# Substitutions in a nanobody against a bacterial addiction module antitoxin

The target was a bacterial addiction module antitoxin: MEKYNIELTYSAEKALFQLSKEPIQKIMAAIQSLTENPYPVGCRKLSGEDGIYRIRVGTYRIIYSIHKKEILIKILKVGHRKEIYR

The starting nanobody, numbered sequentially along its chain: EVQLQASGGGLVQAGGSLRLSCAASGRTSGRFDMAWFRQAPGKEREFVTAINVYTGETSYTDSVKGRFTISRDNAKNTVYLEMNSLKPEDTAVYYCATAKSLTSGSPSDRSVYSYWGQGTQVTVSS

Predicted starting complex, target first:
Amino acid sequence: MEKYNIELTYSAEKALFQLSKEPIQKIMAAIQSLTENPYPVGCRKLSGEDGIYRIRVGTYRIIYSIHKKEILIKILKVGHRKEIYR
Amino acid sequence: EVQLQASGGGLVQAGGSLRLSCAASGRTSGRFDMAWFRQAPGKEREFVTAINVYTGETSYTDSVKGRFTISRDNAKNTVYLEMNSLKPEDTAVYYCATAKSLTSGSPSDRSVYSYWGQGTQVTVSS
């Protein structure tokens, strides 16, 4: 399986800087794992957007897009489950 | 694009200490690792240390473990390298670098880093 590069949007980066140390460790480990497996157990394809997925990390959600041609994943949003959809 | 400014180098006696700074500006997308490399005359640029700017996780080349400490100040977009117990073998130009993307590559691999600072000279006299 090809190994993906991962980039963050500005919005996702800002969200990461506001997290406390314990959630940030779990979230970054999940993001790192996407380099090896873009479709981990429990990922969900989001309706209405081709190539956009969500994974859960505790009460947090990570929304990302997979760009197969560039072998690239963009982390679009990171946030608490109630806040990420707004 | 990211611009990196390294500073804090100088001349110091063996056993002494220096603190290097690397300030990042112009960031428009995320970064994962910031690193220090060094290059002695006639040698290739070699990995010294790296820190993940989000988690604070660090890695060090064996020759500097216990003597060098990398740290970060995310409010200032700056990383620091505290260098203690300096040896003449540490004499080099020290470069900071950052990766625009997270890859499966090792933080010790130069090819992981997309942006490089101009370097700062560290000279350790015996």

All structures and effects described here came from a prediction model, not from measurement, and may not reflect real binding.

## Val53→Asp and Leu102→Phe

In the model, Val53→Asp with Leu102→Phe made the binder far less sticky than the starting design, leaving no reliable placement. Val53 in CDR2 had rested against the target's Phe17. Leu102 in CDR3 had nestled among target Ile6, Ile31 and Gln32, its backbone hydrogen-bonded to that of Ile6. A charge beside an aromatic ring, or a ring in a leucine-sized space, could each have done the damage.

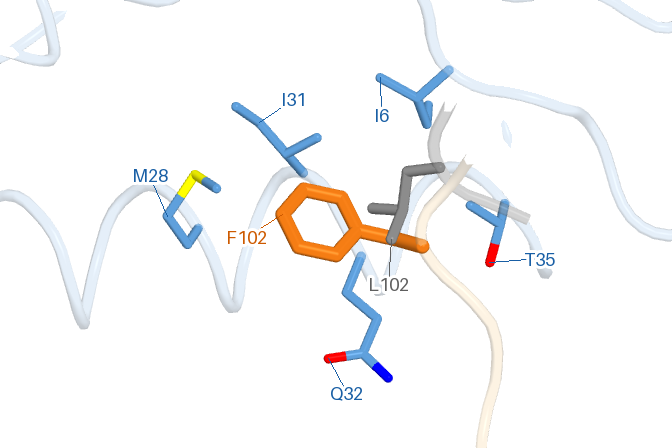
Leu102→Phe, with the old side chain in gray, the new one in orange, and target Ile6, Met28, Ile31, Gln32 and Thr35 in blue. The close-ups each come from a single predicted structure, whose polar contacts are dashed; the discussion ignores those that don't recur across predictions.

## Lys100→Glu and Thr103→Tyr

For Lys100→Glu with Thr103→Tyr, both in CDR3, the predicted call was much reduced binding and no trustworthy pose. Lys100 had only grazed the target's Glu7, and Thr103 had brushed its Asn5, Gln32 and Thr35. Such light contacts explained little, though the new glutamate may have repelled Glu7, or the tyrosine may have lacked room.

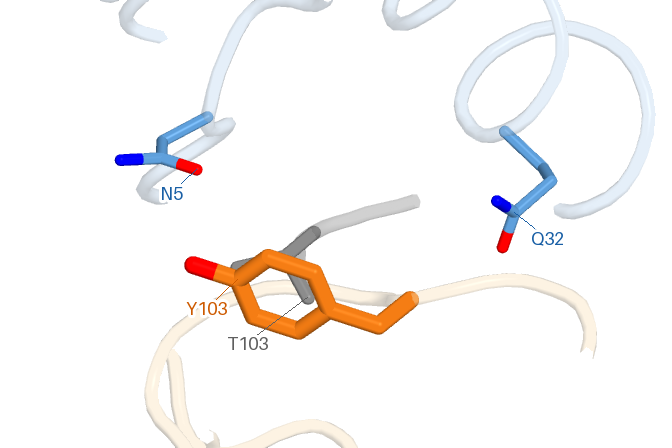
Thr103→Tyr laid onto the earlier design's pose, near target Asn5 and Gln32.

## Tyr54→Arg and Ser101→Asp

The model suggested that Tyr54→Arg with Ser101→Asp left affinity far lower, and it could not settle on a complex. Tyr54 in CDR2 had lain against target Leu8, Glu13, Leu16, Phe17, Ile24 and Met28, hydrogen-bonding to Glu13. Arginine probably suited this largely greasy surface poorly. In CDR3, Ser101 had skimmed target Asn5, Ile6 and Glu7, so aspartate also risked meeting a like charge.

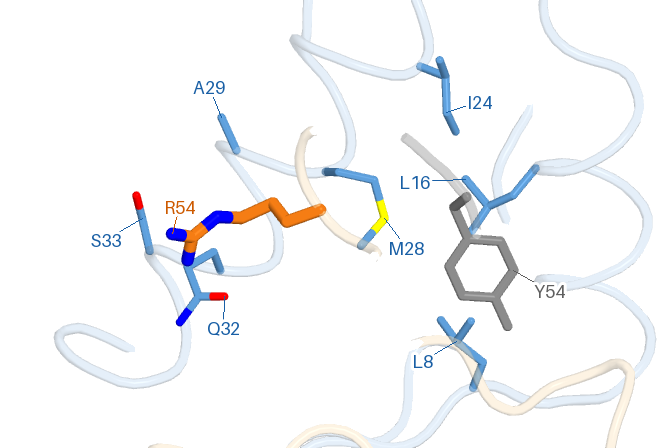
Tyr54→Arg laid onto the earlier design's pose, with target residues including Leu8, Leu16, Ile24 and Met28.

## Tyr54→Ile and Ser101→Tyr

Here Tyr54→Ile with Ser101→Tyr kept predicted binding about steady. Ile54 still met target Leu16, Phe17 and Met28 but gave up Leu8, Ile24 and the bond to Glu13, while the binder's Thr55 lost its contact with target Gln25. Tyr101, however, lay across target Asn5, Ile6, Glu7 and Leu72, far beyond the serine's light touch. A gain plausibly offset a loss, and the starting design remained the running best.

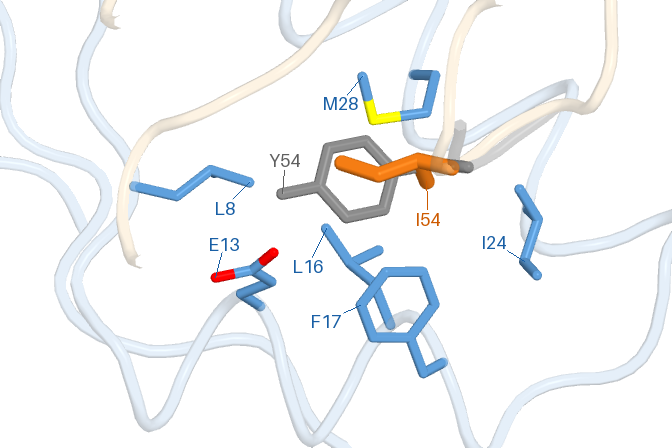
Tyr54→Ile among target Leu8, Glu13, Leu16, Phe17, Ile24 and Met28.

## Asp33→Met and Glu57→Asp

Asp33→Met with Glu57→Asp rendered the modelled binder stickier, and this candidate became the running best. Glu57 in CDR2 had made no lasting contact, whereas Asp57 hydrogen-bonded to the target's Gln25, perhaps because the shorter side chain held its carboxylate in a better position. Residue 33 in CDR1 had no stable contact before or after, although an indirect contribution from methionine could not be excluded.

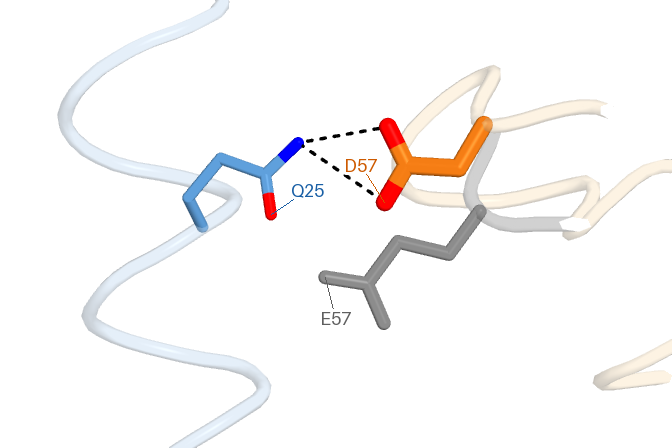
Glu57→Asp beside target Gln25.

## Tyr54→Trp and Leu102→Pro

The prediction for Tyr54→Trp with Leu102→Pro was a steep drop in binding, with no dependable pose. Tryptophan kept an aromatic ring at the target's hydrophobic patch but was bulkier and lacked the hydroxyl suited to Glu13. Proline removed leucine's reach toward target Ile6, Ile31 and Gln32, and has no backbone NH to donate. Either could have been responsible.

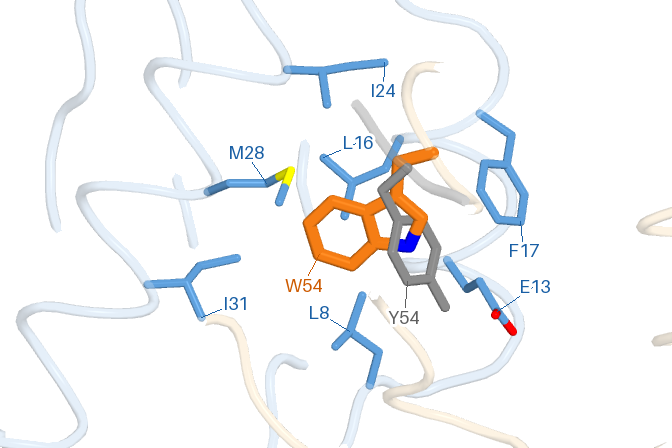
Tyr54→Trp with target residues including Leu8, Glu13, Phe17, Met28 and Ile31.

## Tyr54→Thr and Leu102→Tyr

According to the model, Tyr54→Thr with Leu102→Tyr left affinity much lower and the binder's position unresolved. Threonine was probably too short to span the target surface from Leu8 to Met28 as Tyr54 had. Tyr102, like phenylalanine earlier, put a ring where leucine had fitted against target Ile31 and Gln32, though neither ring was tested alone.

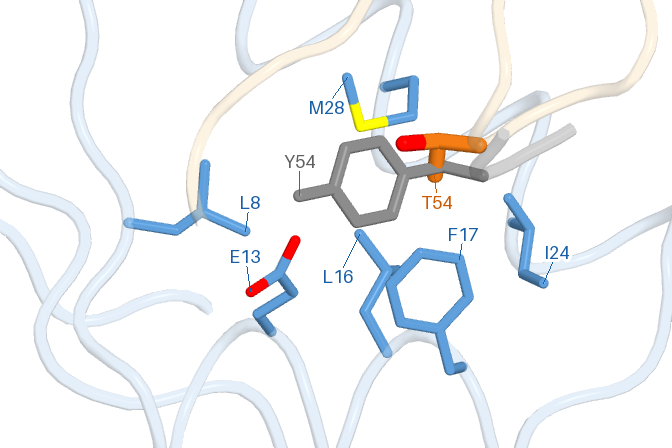
Tyr54→Thr among target Leu8, Glu13, Leu16, Phe17, Ile24 and Met28.

## Gly30→Arg and Leu102→Gln

Gly30→Arg with Leu102→Gln lowered computed binding. In CDR1, Gly30's backbone hydrogen bond to target Glu13 gave way to a salt bridge between Arg30 and target Glu7. Gln102 abandoned leucine's contacts and merely brushed target Tyr4 and Thr35, while the binder's Ser101 gained a bond to the backbone of target Ile6. The new polar interactions apparently did not repay what was lost.

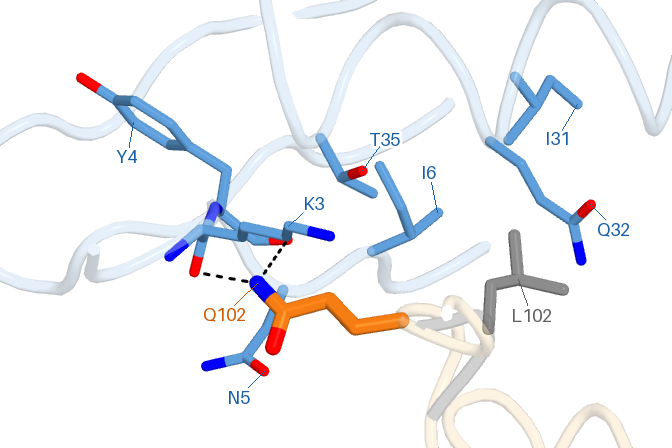
Leu102→Gln with target residues including Tyr4, Ile6, Ile31, Gln32 and Thr35.

## Gly30→Arg and Val53→Leu

With Gly30→Arg and Val53→Leu, the binder was predicted to be less sticky. Arg30 again traded the backbone bond to target Glu13 for a salt bridge to Glu7. Leu53 grazed target Phe17 just as valine had in the running best, and the binder's Thr103 gained a backbone bond to target Gln32. Two setbacks sharing Arg30 cast suspicion on it; exposed salt bridges often yield little because water competes for both charges.

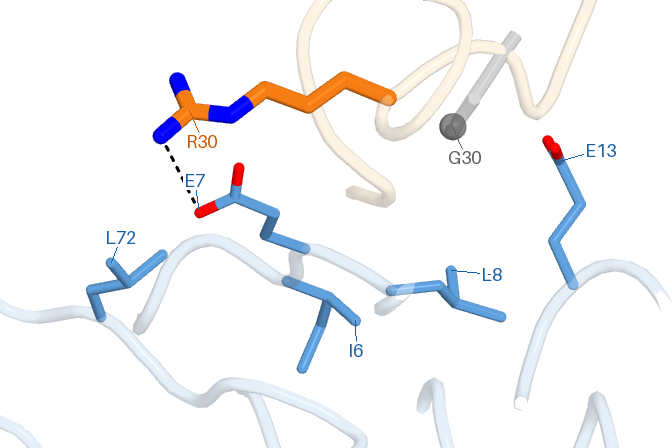
Gly30→Arg near target Ile6, Glu7, Leu8, Glu13 and Leu72.

## Val53→Ile and Tyr54→Asn

The predicted verdict on Val53→Ile with Tyr54→Asn was sharply reduced binding, without a credible complex. Isoleucine was a conservative change at a position only just reaching target Phe17. Asparagine seemed the likelier culprit, being small and polar where the tyrosine ring had covered target Leu16, Phe17 and Met28.

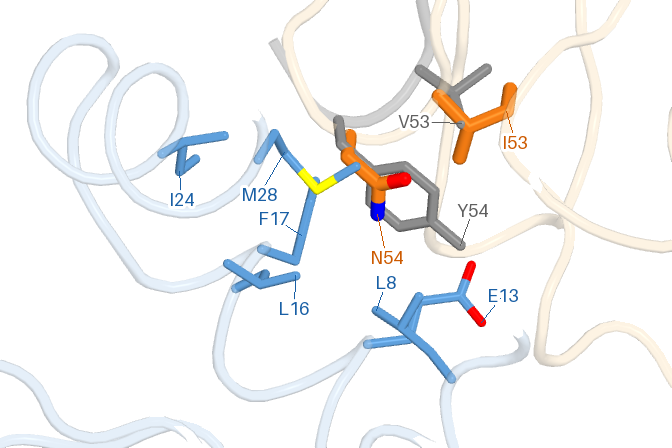
Val53→Ile and Tyr54→Asn with target Leu8, Glu13, Leu16, Phe17, Ile24 and Met28.

## Phe32→Asp and Tyr54→Leu

The model indicated that Phe32→Asp with Tyr54→Leu left affinity far below the running best, and it found no convincing pose. The binder's Phe32 in CDR1 had pressed against target Ile6, Leu8 and Met28, an unwelcoming setting for a carboxylate. Leu54 stayed hydrophobic but could not bond to target Glu13. Both aromatic rings around Leu8 and Met28 went at once, so their costs could not be separated.

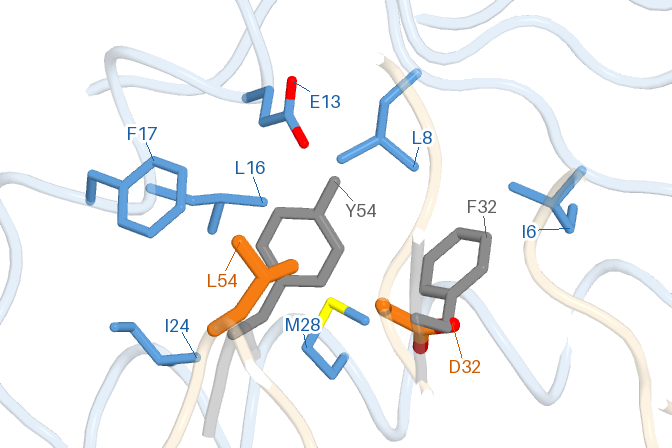
Phe32→Asp and Tyr54→Leu with target residues including Ile6, Leu8, Glu13, Phe17 and Met28.

## Lys100→Ile and Ser101→Tyr

Here Lys100→Ile with Ser101→Tyr raised predicted binding, and both were carried forward. Where Ser101 had held no lasting contact, Tyr101 lay against target Asn5, Glu7 and Leu72; Ile100 only skimmed Ile6 and Glu7. The binder's Phe32 gained contact with target Glu7, Val53 closed on Phe17, and Thr103 formed a backbone bond to Gln32, though Leu102 slipped off Ile6. The tyrosine's added coverage was the likeliest benefit, this time with Tyr54 intact.

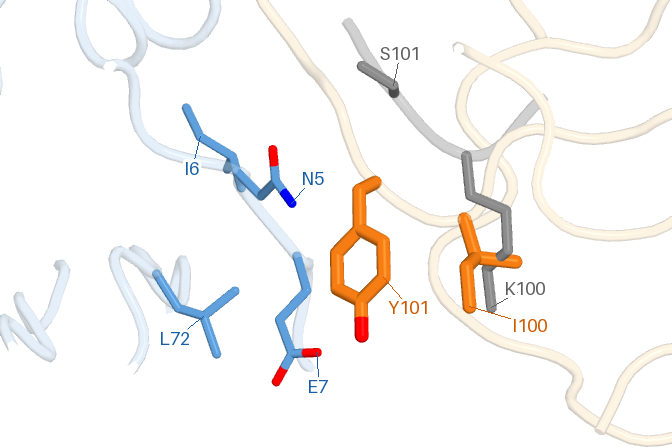
Lys100→Ile and Ser101→Tyr beside target Asn5, Ile6, Glu7 and Leu72.

## Val53→Leu and Ser104→Ala

Val53→Leu with Ser104→Ala made the binder stickier in the model, giving a new running best. In CDR3, Ser104 had loosely brushed target Lys3, Gln32, Thr35 and Glu36, whereas Ala104 settled against Lys3, perhaps on its aliphatic stem. Leu53 touched target Phe17 more lightly than valine had, and the binder's Tyr54 lost contact with Ile24, so the contacts only partly explained the gain. Leu53's presence here further implicated Arg30 in their earlier pairing.

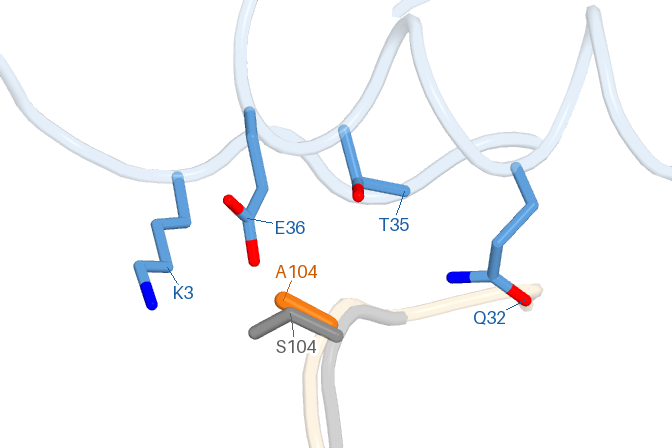
Ser104→Ala near target Lys3, Gln32, Thr35 and Glu36.

## Phe32→Met and Thr55→Ser

For Phe32→Met with Thr55→Ser, the computed call was reduced binding. Phe32 had reached target Ile6, Glu7, Leu8 and Met28, but methionine kept only Leu8. Ser55 in CDR2 preserved threonine's contacts with target Gln25 and Met28, and the binder's Tyr101 picked up Ile6. The loss therefore probably lay at position 32, where a flexible chain replaced a broad, flat ring.

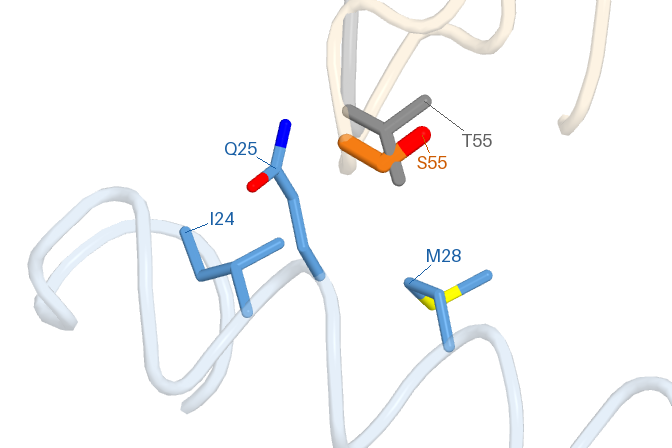
Thr55→Ser beside target Ile24, Gln25 and Met28.

## Gly30→Leu and Tyr54→Asp

The model suggested that Gly30→Leu with Tyr54→Asp left affinity much lower, with no well-defined complex. Both original residues had hydrogen-bonded to the target's Glu13. Aspartate would have brought a like charge toward that glutamate while uncovering the hydrophobic patch, and leucine may have restricted a backbone that relied on glycine's freedom.

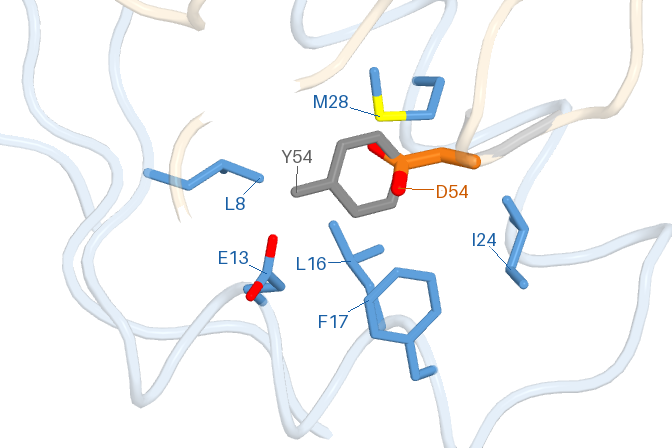
Tyr54→Asp laid onto the earlier design's pose, with target residues including Glu13, Leu16, Phe17 and Met28.

## Gly30→His and Tyr101→Leu

Gly30→His with Tyr101→Leu lowered predicted binding greatly. Yet His30 kept the backbone bond to target Glu13, added contacts with Leu8, Tyr10 and Glu13, and bonded to the backbone of Tyr10. Leu101 retained target Asn5 and Glu7 but no longer reached Leu72. The contacts did not account for so large a fall; losing the ring at 101 or straining CDR1 might have contributed.

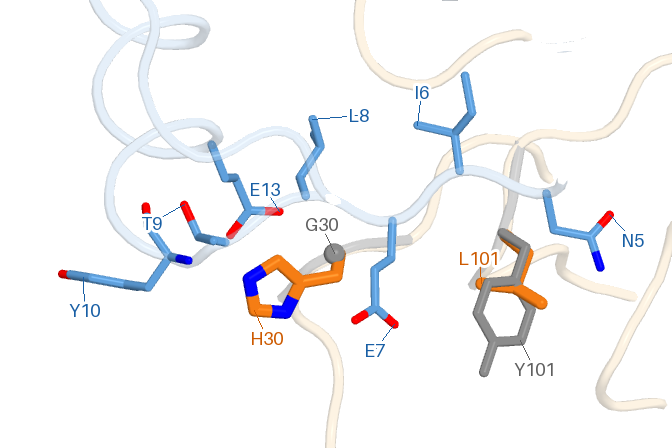
Gly30→His and Tyr101→Leu along target residues including Asn5, Glu7, Leu8, Tyr10 and Glu13.

## Gly30→Lys and Tyr54→Arg

Gly30→Lys with Tyr54→Arg rendered the modelled binder far less sticky, and no reliable placement emerged. Two positive charges replaced residues that had bonded to target Glu13, but complementary charge was evidently not enough. As before, arginine probably could not replace the ring against target Leu8, Leu16, Phe17 and Met28.

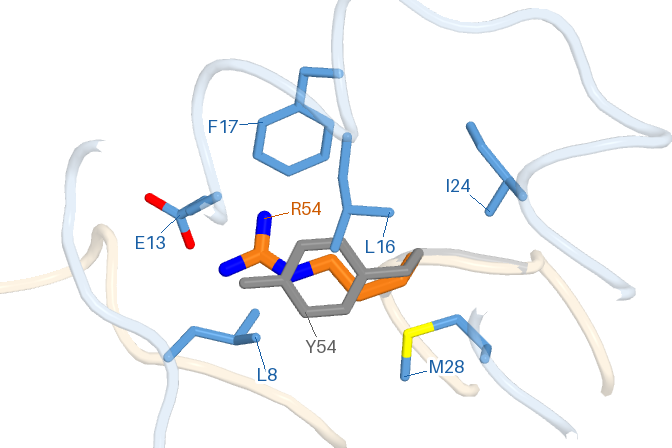
Tyr54→Arg laid onto the earlier design's pose, with target residues including Leu8, Glu13, Phe17 and Met28.

## The overall best design

The best candidate combined Asp33→Met, Val53→Leu, Glu57→Asp, Lys100→Ile, Ser101→Tyr and Ser104→Ala. It was predicted to bind far better than the starting design, with a confidently modelled interface.

Its sequence was: EVQLQASGGGLVQAGGSLRLSCAASGRTSGRFMMAWFRQAPGKEREFVTAINLYTGDTSYTDSVKGRFTISRDNAKNTVYLEMNSLKPEDTAVYYCATAIYLTAGSPSDRSVYSYWGQGTQVTVSS

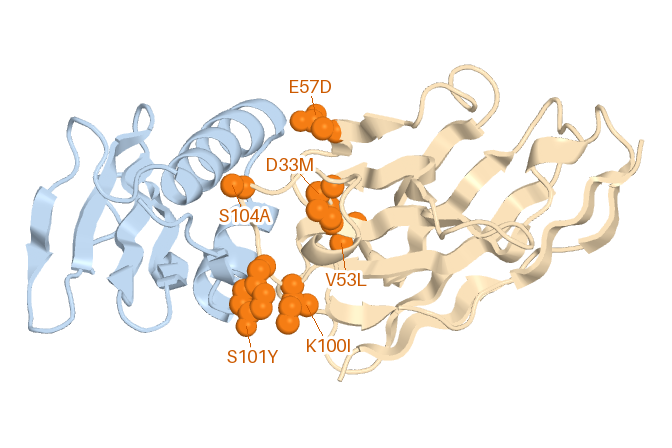
The whole final complex, with the target in pale blue, the binder in pale orange, and side chains that differ from the start as orange spheres.

## What this target wants from a binder

The predictions favored hydrophobic anchors with well-placed hydrogen bonds. The binder's Tyr54 covered target Leu8, Leu16, Phe17 and Met28 while bonding to Glu13, and Phe32 extended that cover to Ile6 and Glu7. Leu102 fitted against target Ile31 and Gln32 and paired its backbone with Ile6, while Tyr101 reached across the Asn5–Glu7 strand to Leu72.

Around these anchors, the model preferred compact residues: Gly30 bonding through its backbone to target Glu13, Thr55 against Gln25 and Met28, Asp57 bonding to Gln25, Thr103 offering its backbone to Gln32, and Ala104 against Lys3.

The predictions argued against charged or small polar residues at 54, losing the ring at 32, rings, proline or glutamine at 102, and larger residues at 30, even those that added contacts. Because substitutions always came in pairs, these preferences remained inferences, strongest where several candidates agreed.